# Changes to a minibinder against a CinA C-terminal domain-containing protein

Target sequence: MFTNIPGASKVFERGIVCYSNQAKIDLLNVERKSLEIHGAVSENVVKQLAYNIRTLSNVDIGIGISGIAGPTGGTPEKPVGTVYIGFSTEEETQANRFDFNADRILFKKLVLEKIIEHLEQLVKIN

Starting minibinder sequence: MKEELRKLLEIYFEGIDEIEEIMKEMIKEGSKPGVVEFSLPVEPKYLKANFALSIGDSIEGVPELKNFAIVSTIEGNYLVVRVIRLNN

Here is the predicted structure of the unmutated complex.
């Protein structure tokens, strides 16, 4: 079924960084109600980010990330270092919470490592 | 493949960090960030699977960044990173 279409199978199609809830709604179709109930740093919202970036971009894997890199912005329930990372494929959309004890620089590196680890698992069969 | 993917993601995250710092400095100087674009050479690879990233980031200390989004794409042999100003 596969044909030789130039550019059809690039590893990285696109990335979008949204700094506000309204941007998540407008650019990534996140439900306003979900942001109000769960907050942007939540399993529910991250699953929407992952699912919607996948479907809007027409790619095989969508990755959603929402977290509190610090140095401020944490709460007792979601302290600095909290991150949700979601992955969406045709078969499922899943998200996991991680709690890193790290400054902003190390936090981002740890997030990157989780992304690589999961992507290797998702495409290992090929 | 792991090393190539890591390099691409490192370039992407470092590019985002650099743009954020540029935007913070422009805001401190009373300027409004316009479209900021840079291009980084990459070697596109073809795989059975591709991916896209969405980052919802929390901005502490610089609430003015809420008016922007950063959109990145692969164009030819370049990772092109663009700042978009939102209307609100």
């Amino acid at each position: 079924m596969f044909t030789n279409i130039p550019g059809a199978s690039k590893v990285f199609e696109r990335g979008i960084v949204c700094y506000s809830n309204q941007a998540k709604i407008d650019l990534l179709n996140v439900e306003r109600k979900s942001l109000e109930i769960h907050g942007a740093v939540s399993e529910n919202v991250v699953k929407q980010l992952a699912y919607n970036i996948r479907t809007l971009s027409n790619v095989d894997i969508g990755i959603g990330i929402s977290g509190i890199a610090g140095p401020t912005g944490g709460t007792p329930e979601k302290p600095v270092g909290t991150v949700y990372i979601g992955f969406s494929t045709e078969e499922e959309t899943q998200a996991n919470r991680f709690d890193f004890n790290a400054d902003r620089i190390l936090f981002k590196k740890l997030v990157l490592e989780k992304i690589i680890e999961h992507l290797e698992q998702l495409v290992k069969i090929n | 493949m792991k090393e190539e993917l890591r390099k691409l993601l490192e370039i992407y995250f470092e590019g985002i960090d650099e743009i954020e710092e540029i935007m913070k400095e422009m805001i401190k100087e009373g300027s409004k960030p316009g479209v900021v674009e840079f291009s980084l050479p990459v070697e596109p690879k073809y795989l059975k699977a591709n991916f896209a990233l969405s980052i919802g980031d929390s901005i502490e200390g610089v609430p003015e960044l809420k008016n922007f989004a950063i959109v990145s794409t692969i164009e030819g042999n370049y990772l092109v990173v663009r700042v978009i100003r939102l209307n609100n």

All structures and binding effects described here were predicted by computation, and none was measured.

## 1. L9T and L47V

In the starting binder, the first reference, Leu9 of the helix lay against target Leu112 and Ile116, and loop residue Leu47 touched target Val11. With L9T and L47V, predicted binding was far weaker. No reliable complex emerged. Both replacements were shorter and may have left hydrophobic surface uncovered.

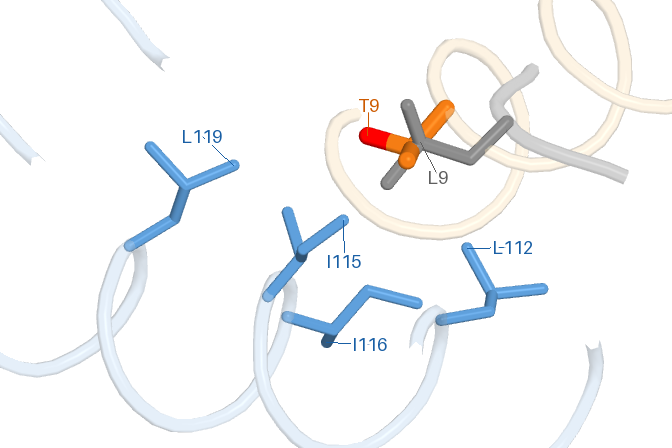
L9T near target Leu112, Ile115, Ile116 and Leu119, with the old side chain gray, the new one orange and the target blue. Each close-up shows one of several predicted models, with close polar atoms joined by dashes; only those that persist from model to model count as bonds in the text.

## 2. D17E and I55L

Binder Asp17 formed a salt bridge with target Lys108, while Ile55 paired its backbone with target Ile16 and Cys18 and rested on Val17 and Ile65. The binder bearing D17E and I55L fell far below the reference in prediction. Glu17 reached both Lys108 and Arg104 of the target, but Leu55 lost the backbone bonds. Disrupted strand pairing probably outweighed the added salt bridge.

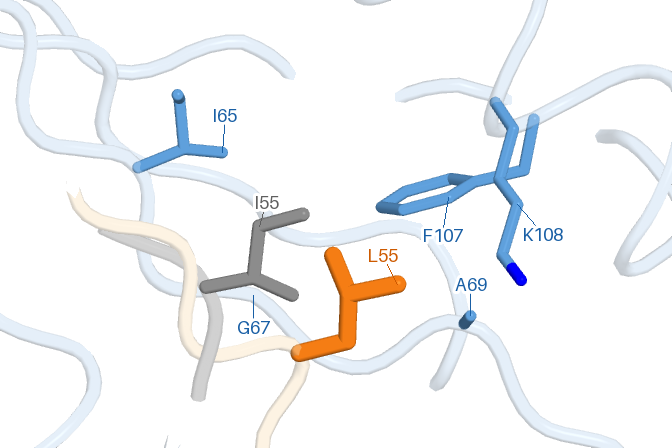
I55L, overlaid on the new pose, near target Ile65, Gly67 and Ala69.

## 3. A49Y and L86N

Binder loop residues Ala49 and Leu86 touched target Asp60 and Ala23, respectively. A49Y with L86N was a predicted setback. Tyr49 met target Val123 instead, Asn86 found no lasting partner, and binder Glu20 lost target Tyr19. The polar asparagine may have been a poor substitute for leucine against a methyl group.

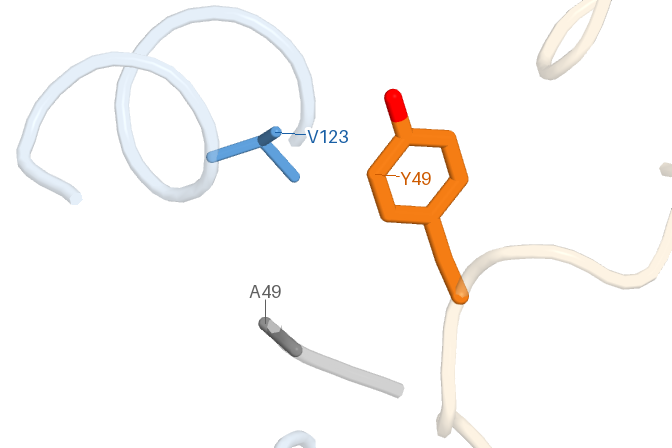
A49Y, overlaid on the new pose, beside target Val123.

## 4. R6K and E60F

Binder Arg6 bridged to target Glu113 and leaned on Ile116, and Glu60 lay against target Thr72 and Gly73. With R6K and E60F adopted, the model suggested that the target would probably be held more weakly. Lys6 kept the packing but lacked the salt bridge, a possible cost, while Phe60 moved to target Lys108.

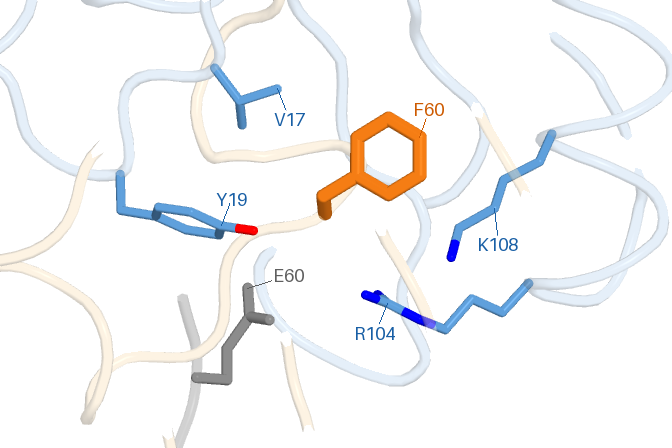
E60F, overlaid on the new pose, with target Val17, Tyr19, Arg104 and Lys108.

## 5. F13R and K45R

Binder Phe13 covered target Leu112 and Ile115, whereas Lys45 only grazed target Ser9, Lys10 and Val11. F13R with K45R was a large loss for predicted binding. The model settled on no dependable arrangement. Placing a charge on a hydrophobic patch seemed a likelier cause than the conservative loop change.

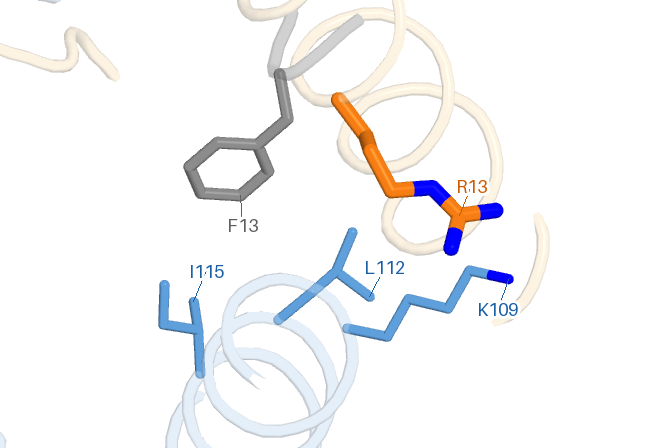
F13R, overlaid on the earlier pose, near target Lys109, Leu112 and Ile115.

## 6. K2R and L9I

Binder Lys2 rested on target Ile116 and Glu120, and Leu9 on target Leu112 and Ile116. With K2R and L9I engineered in, the target was expected to find the binder a much looser partner. Arg2 gained salt bridges to target Glu113 and Glu120, but Ile9 lost Ile116 and binder Leu8 lost target Phe12. Like threonine, isoleucine branches near the backbone, which may have suited this helical position poorly.

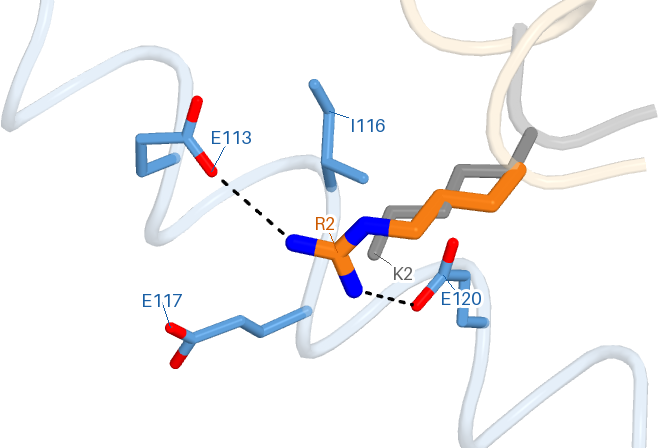
K2R with target Glu113, Ile116, Glu117 and Glu120.

## 7. Y12S and I74D

Binder Tyr12 and Ile74 both contacted target Phe12, and Tyr12 also covered target Gly15. With Y12S and I74D, the binder appeared in the model to bind far less tightly. No credible complex formed. A small hydroxyl and a carboxylate presumably could not replace the nonpolar enclosure around the target's ring.

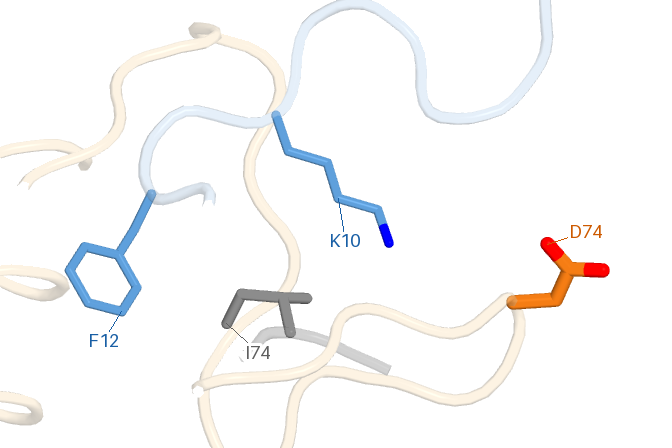
I74D, overlaid on the earlier pose, near target Lys10 and Phe12.

## 8. L53F and S72V

Binder Leu53 touched target Phe12 and Ile63 and made backbone bonds with Arg14 and Ile16, while Ser72 paired with target Gly15. The binder bearing L53F and S72V was predicted to underperform the reference badly. Its placement was uncertain, perhaps because larger side chains crowded the paired strands.

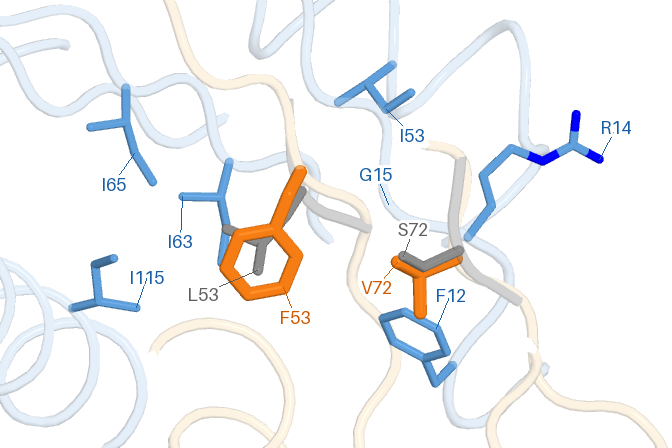
L53F and S72V near target Phe12, Arg14, Gly15 and Ile63.

## 9. G56A and V71E

Binder Gly56 made backbone hydrogen bonds to target Ile65 and Ser66, and Val71 touched target Ile16. G56A with V71E was a predicted improvement, and this design became the reference. Ala56 kept the Ile65 pairing and added packing against target Lys24 and Ser66, while Glu71 formed a salt bridge with target Arg14. Either the methyl group or the complementary charge could have helped.

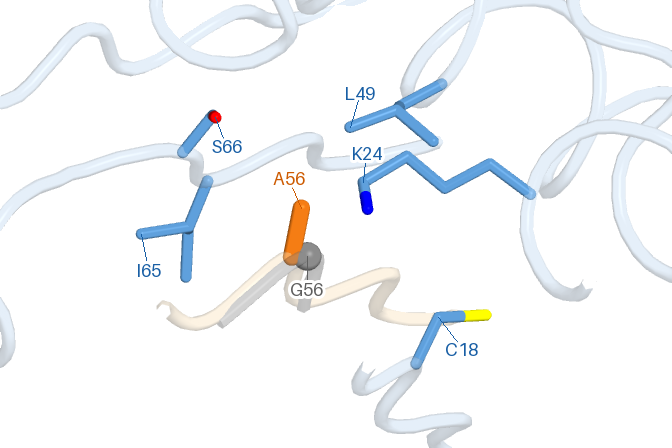
G56A with target Cys18, Lys24, Leu49, Ile65 and Ser66.

## 10. R6L and N88L

Binder Arg6 engaged target Glu113 and Ile116, while the terminal Asn88 had no stable contact. With R6L and N88L adopted, the computed hold on the target was much weaker. Leu6 touched target Leu112 and Leu88 reached target Gln22, but binder Glu20 lost target Tyr19. As with Lys6, the Glu113 salt bridge vanished, suggesting that arginine mattered here.

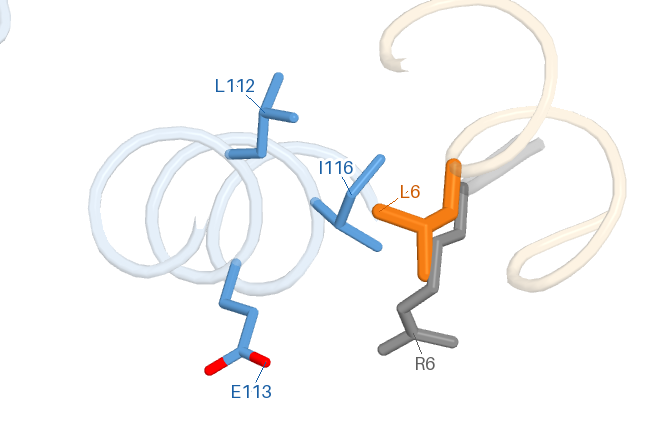
R6L with target Leu112, Glu113 and Ile116.

## 11. A52P and L65F

Binder Ala52 paired with target Ile61 and Ile63 and touched Arg14, Ile53 and Val59, while Leu65 lay on target Tyr19. A52P with L65F was a gain for predicted binding, and both were carried forward.

Phe65 stayed on Tyr19, but the pose shifted. Pro52 sat against target Lys10, Val59 and Asp60, pairing with Asp60 and Ile61 much as binder Asn50 had. The binder's strand had effectively slid by two residues, giving its side chains new partners. Proline lacks a backbone NH and may have favored this register by disallowing the old one.

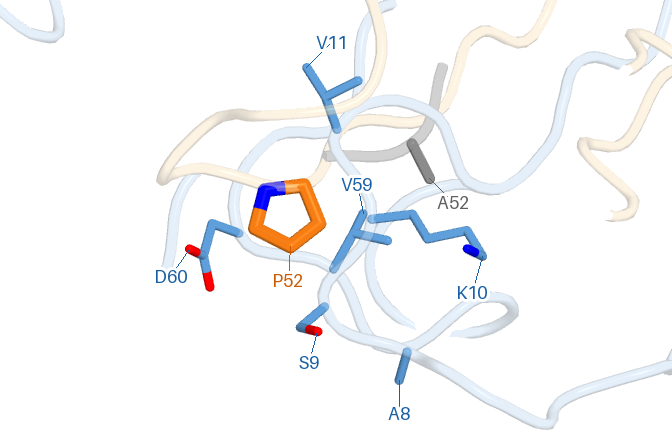
A52P, overlaid on the new pose, with target Lys10, Val59 and Asp60.

## 12. L9F and S58M

Binder Leu9 now touched only target Leu112. Binder Ser58 hydrogen-bonded to target Lys24, touched Ser66 and paired with Ile65 and Gly67. With L9F and S58M built in, the target was predicted to find a looser partner. Phe9 spread onto target Ile115, Ile116 and Leu119, and Met58 reached target Cys18 and Leu49, but the Lys24 hydrogen bond disappeared. That loss or crowding may have offset the broader packing.

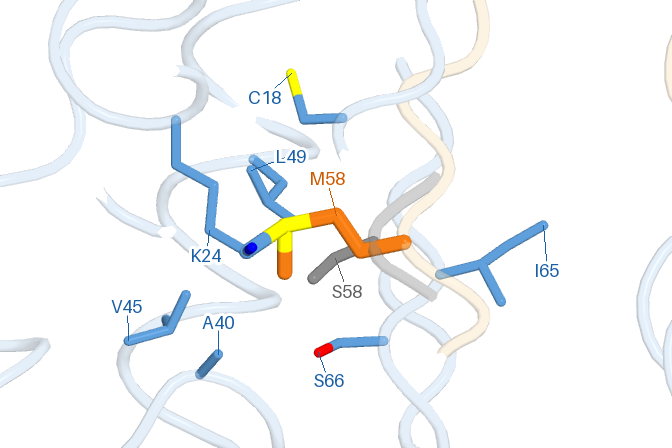
S58M with target Cys18, Lys24, Leu49 and Ser66.

## 13. G61A and I70S

Binder Gly61 made backbone bonds with target Thr72, and Ile70 paired with target Val17 while covering Val17 and Tyr19. With G61A and I70S, modelled binding weakened greatly. The pose moved, Ala61 lost its contact, and Ser70 kept only the backbone pairing. Both glycine's flexibility and isoleucine's nonpolar bulk may have been needed.

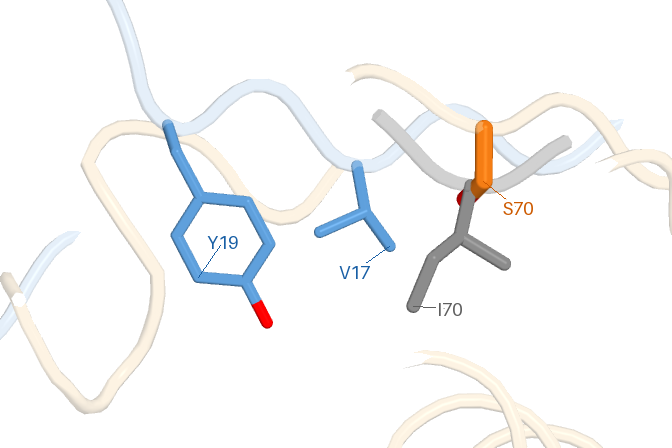
I70S with target Val17 and Tyr19.

## 14. E25K and L53Y

Binder Glu25 had no lasting target contact. Leu53, in the shifted register, paired with target Val11 and Glu13 and touched Phe12 and Ile61. The binder bearing E25K and L53Y outperformed the reference in prediction and replaced it. Tyr53 kept those contacts and added packing on Val11, while Lys25 made none. The ring may have found room that Phe53 lacked before the shift, although an indirect effect of Lys25 remained possible.

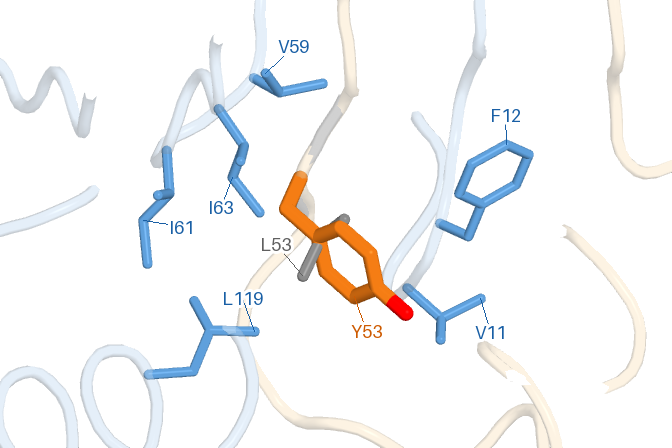
L53Y with target Val11, Phe12 and Ile61.

## 15. V62R and A69S

Binder Val62 rested on target Tyr19, and Ala69 brushed target Val17, Tyr19 and Leu27. V62R with A69S was a severe predicted setback, and neither was kept. Both new residues lacked stable contacts, and binder Glu20 also let go of Tyr19. Reduced coverage of that ring may have contributed.

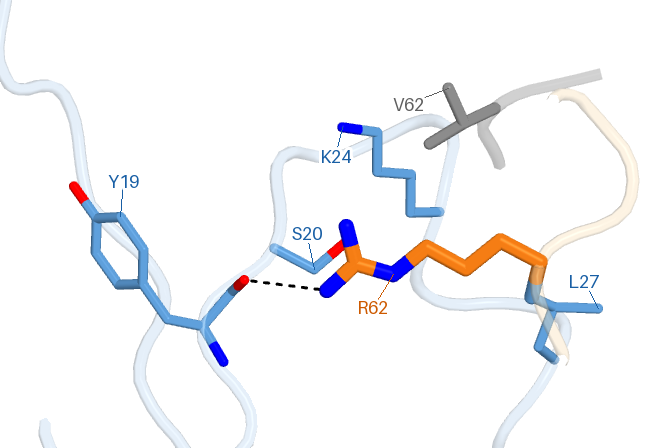
V62R, overlaid on the new pose, near target Tyr19, Ser20, Lys24 and Leu27.

## 16. Y53L and F65L

Binder Tyr53 contacted target Val11, Phe12 and Ile61, and Phe65 touched target Tyr19. With Y53L and F65L restoring both leucines, the target was expected to be held about equally tightly, so the reference stood. Leu53 lost the Val11 packing but kept its backbone bonds, and Leu65 still met Tyr19. Neither ring seemed essential, which pointed toward Pro52 in design 11 and left the gain in design 14 without a clear cause.

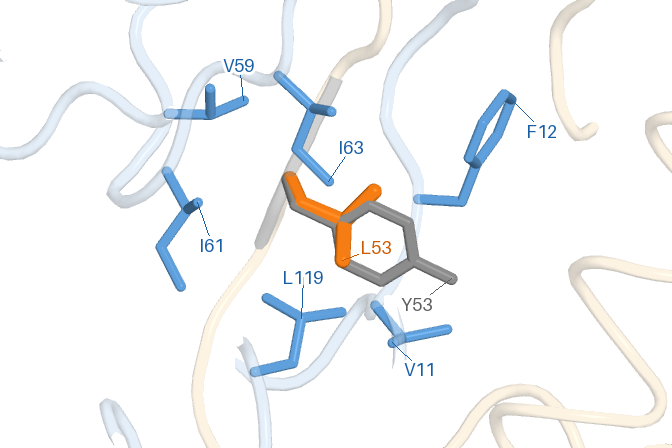
Y53L with target Val11, Phe12 and Ile61.

## 17. D57I and V62R

Binder Asp57 paired with target Ile16 and Cys18 and lay against Val17 and Ile65, while Val62 touched target Tyr19. D57I with V62R was computed to be roughly binding-neutral and was not retained. Ile57 preserved the aspartate's contacts. Arg62 this time rested on Tyr19, despite the like charge of nearby target Arg104, so arginine here was not invariably harmful.

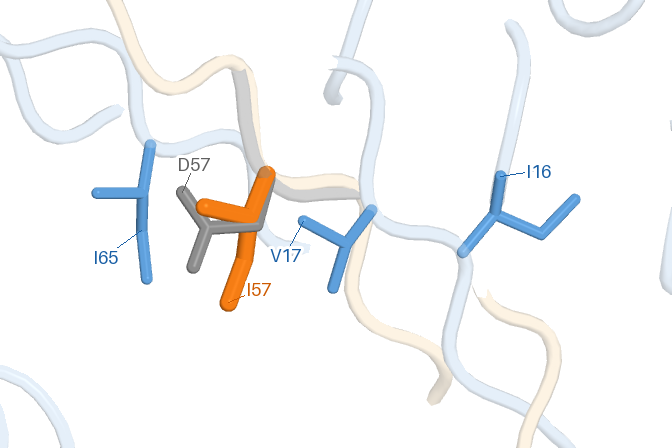
D57I with target Ile16, Val17 and Ile65.

## 18. D57I and A69S

Binder Asp57 lay on target Val17 and Ile65, and Ala69 skirted target Val17, Tyr19 and Leu27. With D57I and A69S introduced, the target was predicted to find an essentially unchanged partner, and the reference remained. Ile57 again kept the strand pairing, and Ser69 made only glancing contacts. The loss in design 15 may therefore have required both of its changes, or Ile57 may have compensated for each. The contacts did not settle this.

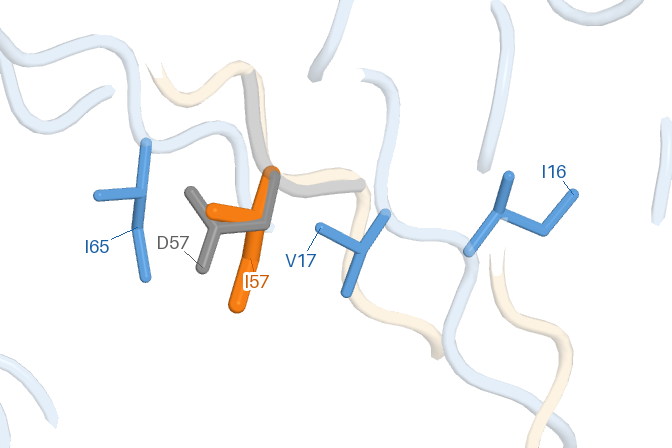
D57I beside target Ile16, Val17 and Ile65.

## What the predictions favored

Design 14 was the best overall, with a confidently modelled interface and far better predicted binding than the start. It carried E25K, A52P, L53Y, G56A, L65F and V71E.

Final sequence: MKEELRKLLEIYFEGIDEIEEIMKKMIKEGSKPGVVEFSLPVEPKYLKANFPYSIADSIEGVPEFKNFAIESTIEGNYLVVRVIRLNN

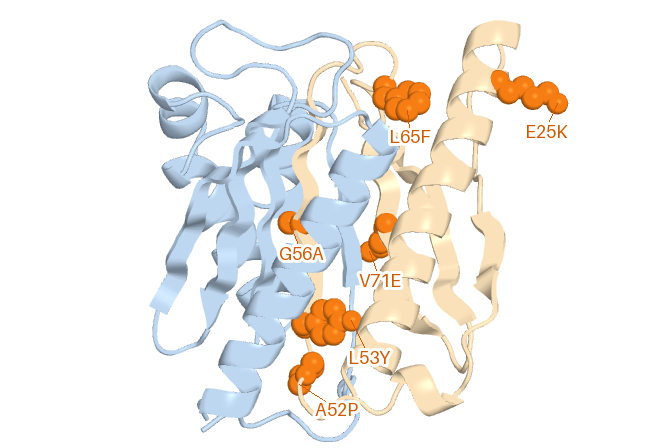
The final complex, with the target pale blue, the binder pale orange and the changed side chains as orange spheres.

Because changes came in pairs, individual preferences were inferences. The predictions favored a binder strand, residues 52 to 60, paired with the target backbone along Val11 to Cys18 and Asp60 to Gly67. Proline at 52 and serine at 58 suited this register, while 53 accepted tyrosine or leucine and 57 accepted aspartate or isoleucine.

Nonpolar contacts surrounded the strand: binder Leu9 and Phe13 on target Leu112, Tyr12 and Ile74 on target Phe12, and Ile70 with phenylalanine or leucine at 65 on target Tyr19. At the edges, the favored design matched binder Arg6 to target Glu113, and binder Asp17, Glu20 and Glu71 to target Lys108, Arg104 and Arg14, respectively.

The predictions disfavored replacing Leu9 or Arg6, putting small polar or charged residues at 12, 13, 70 or 74, and losing strand pairing. Extra salt bridges or broader packing did not by themselves ensure better predicted binding.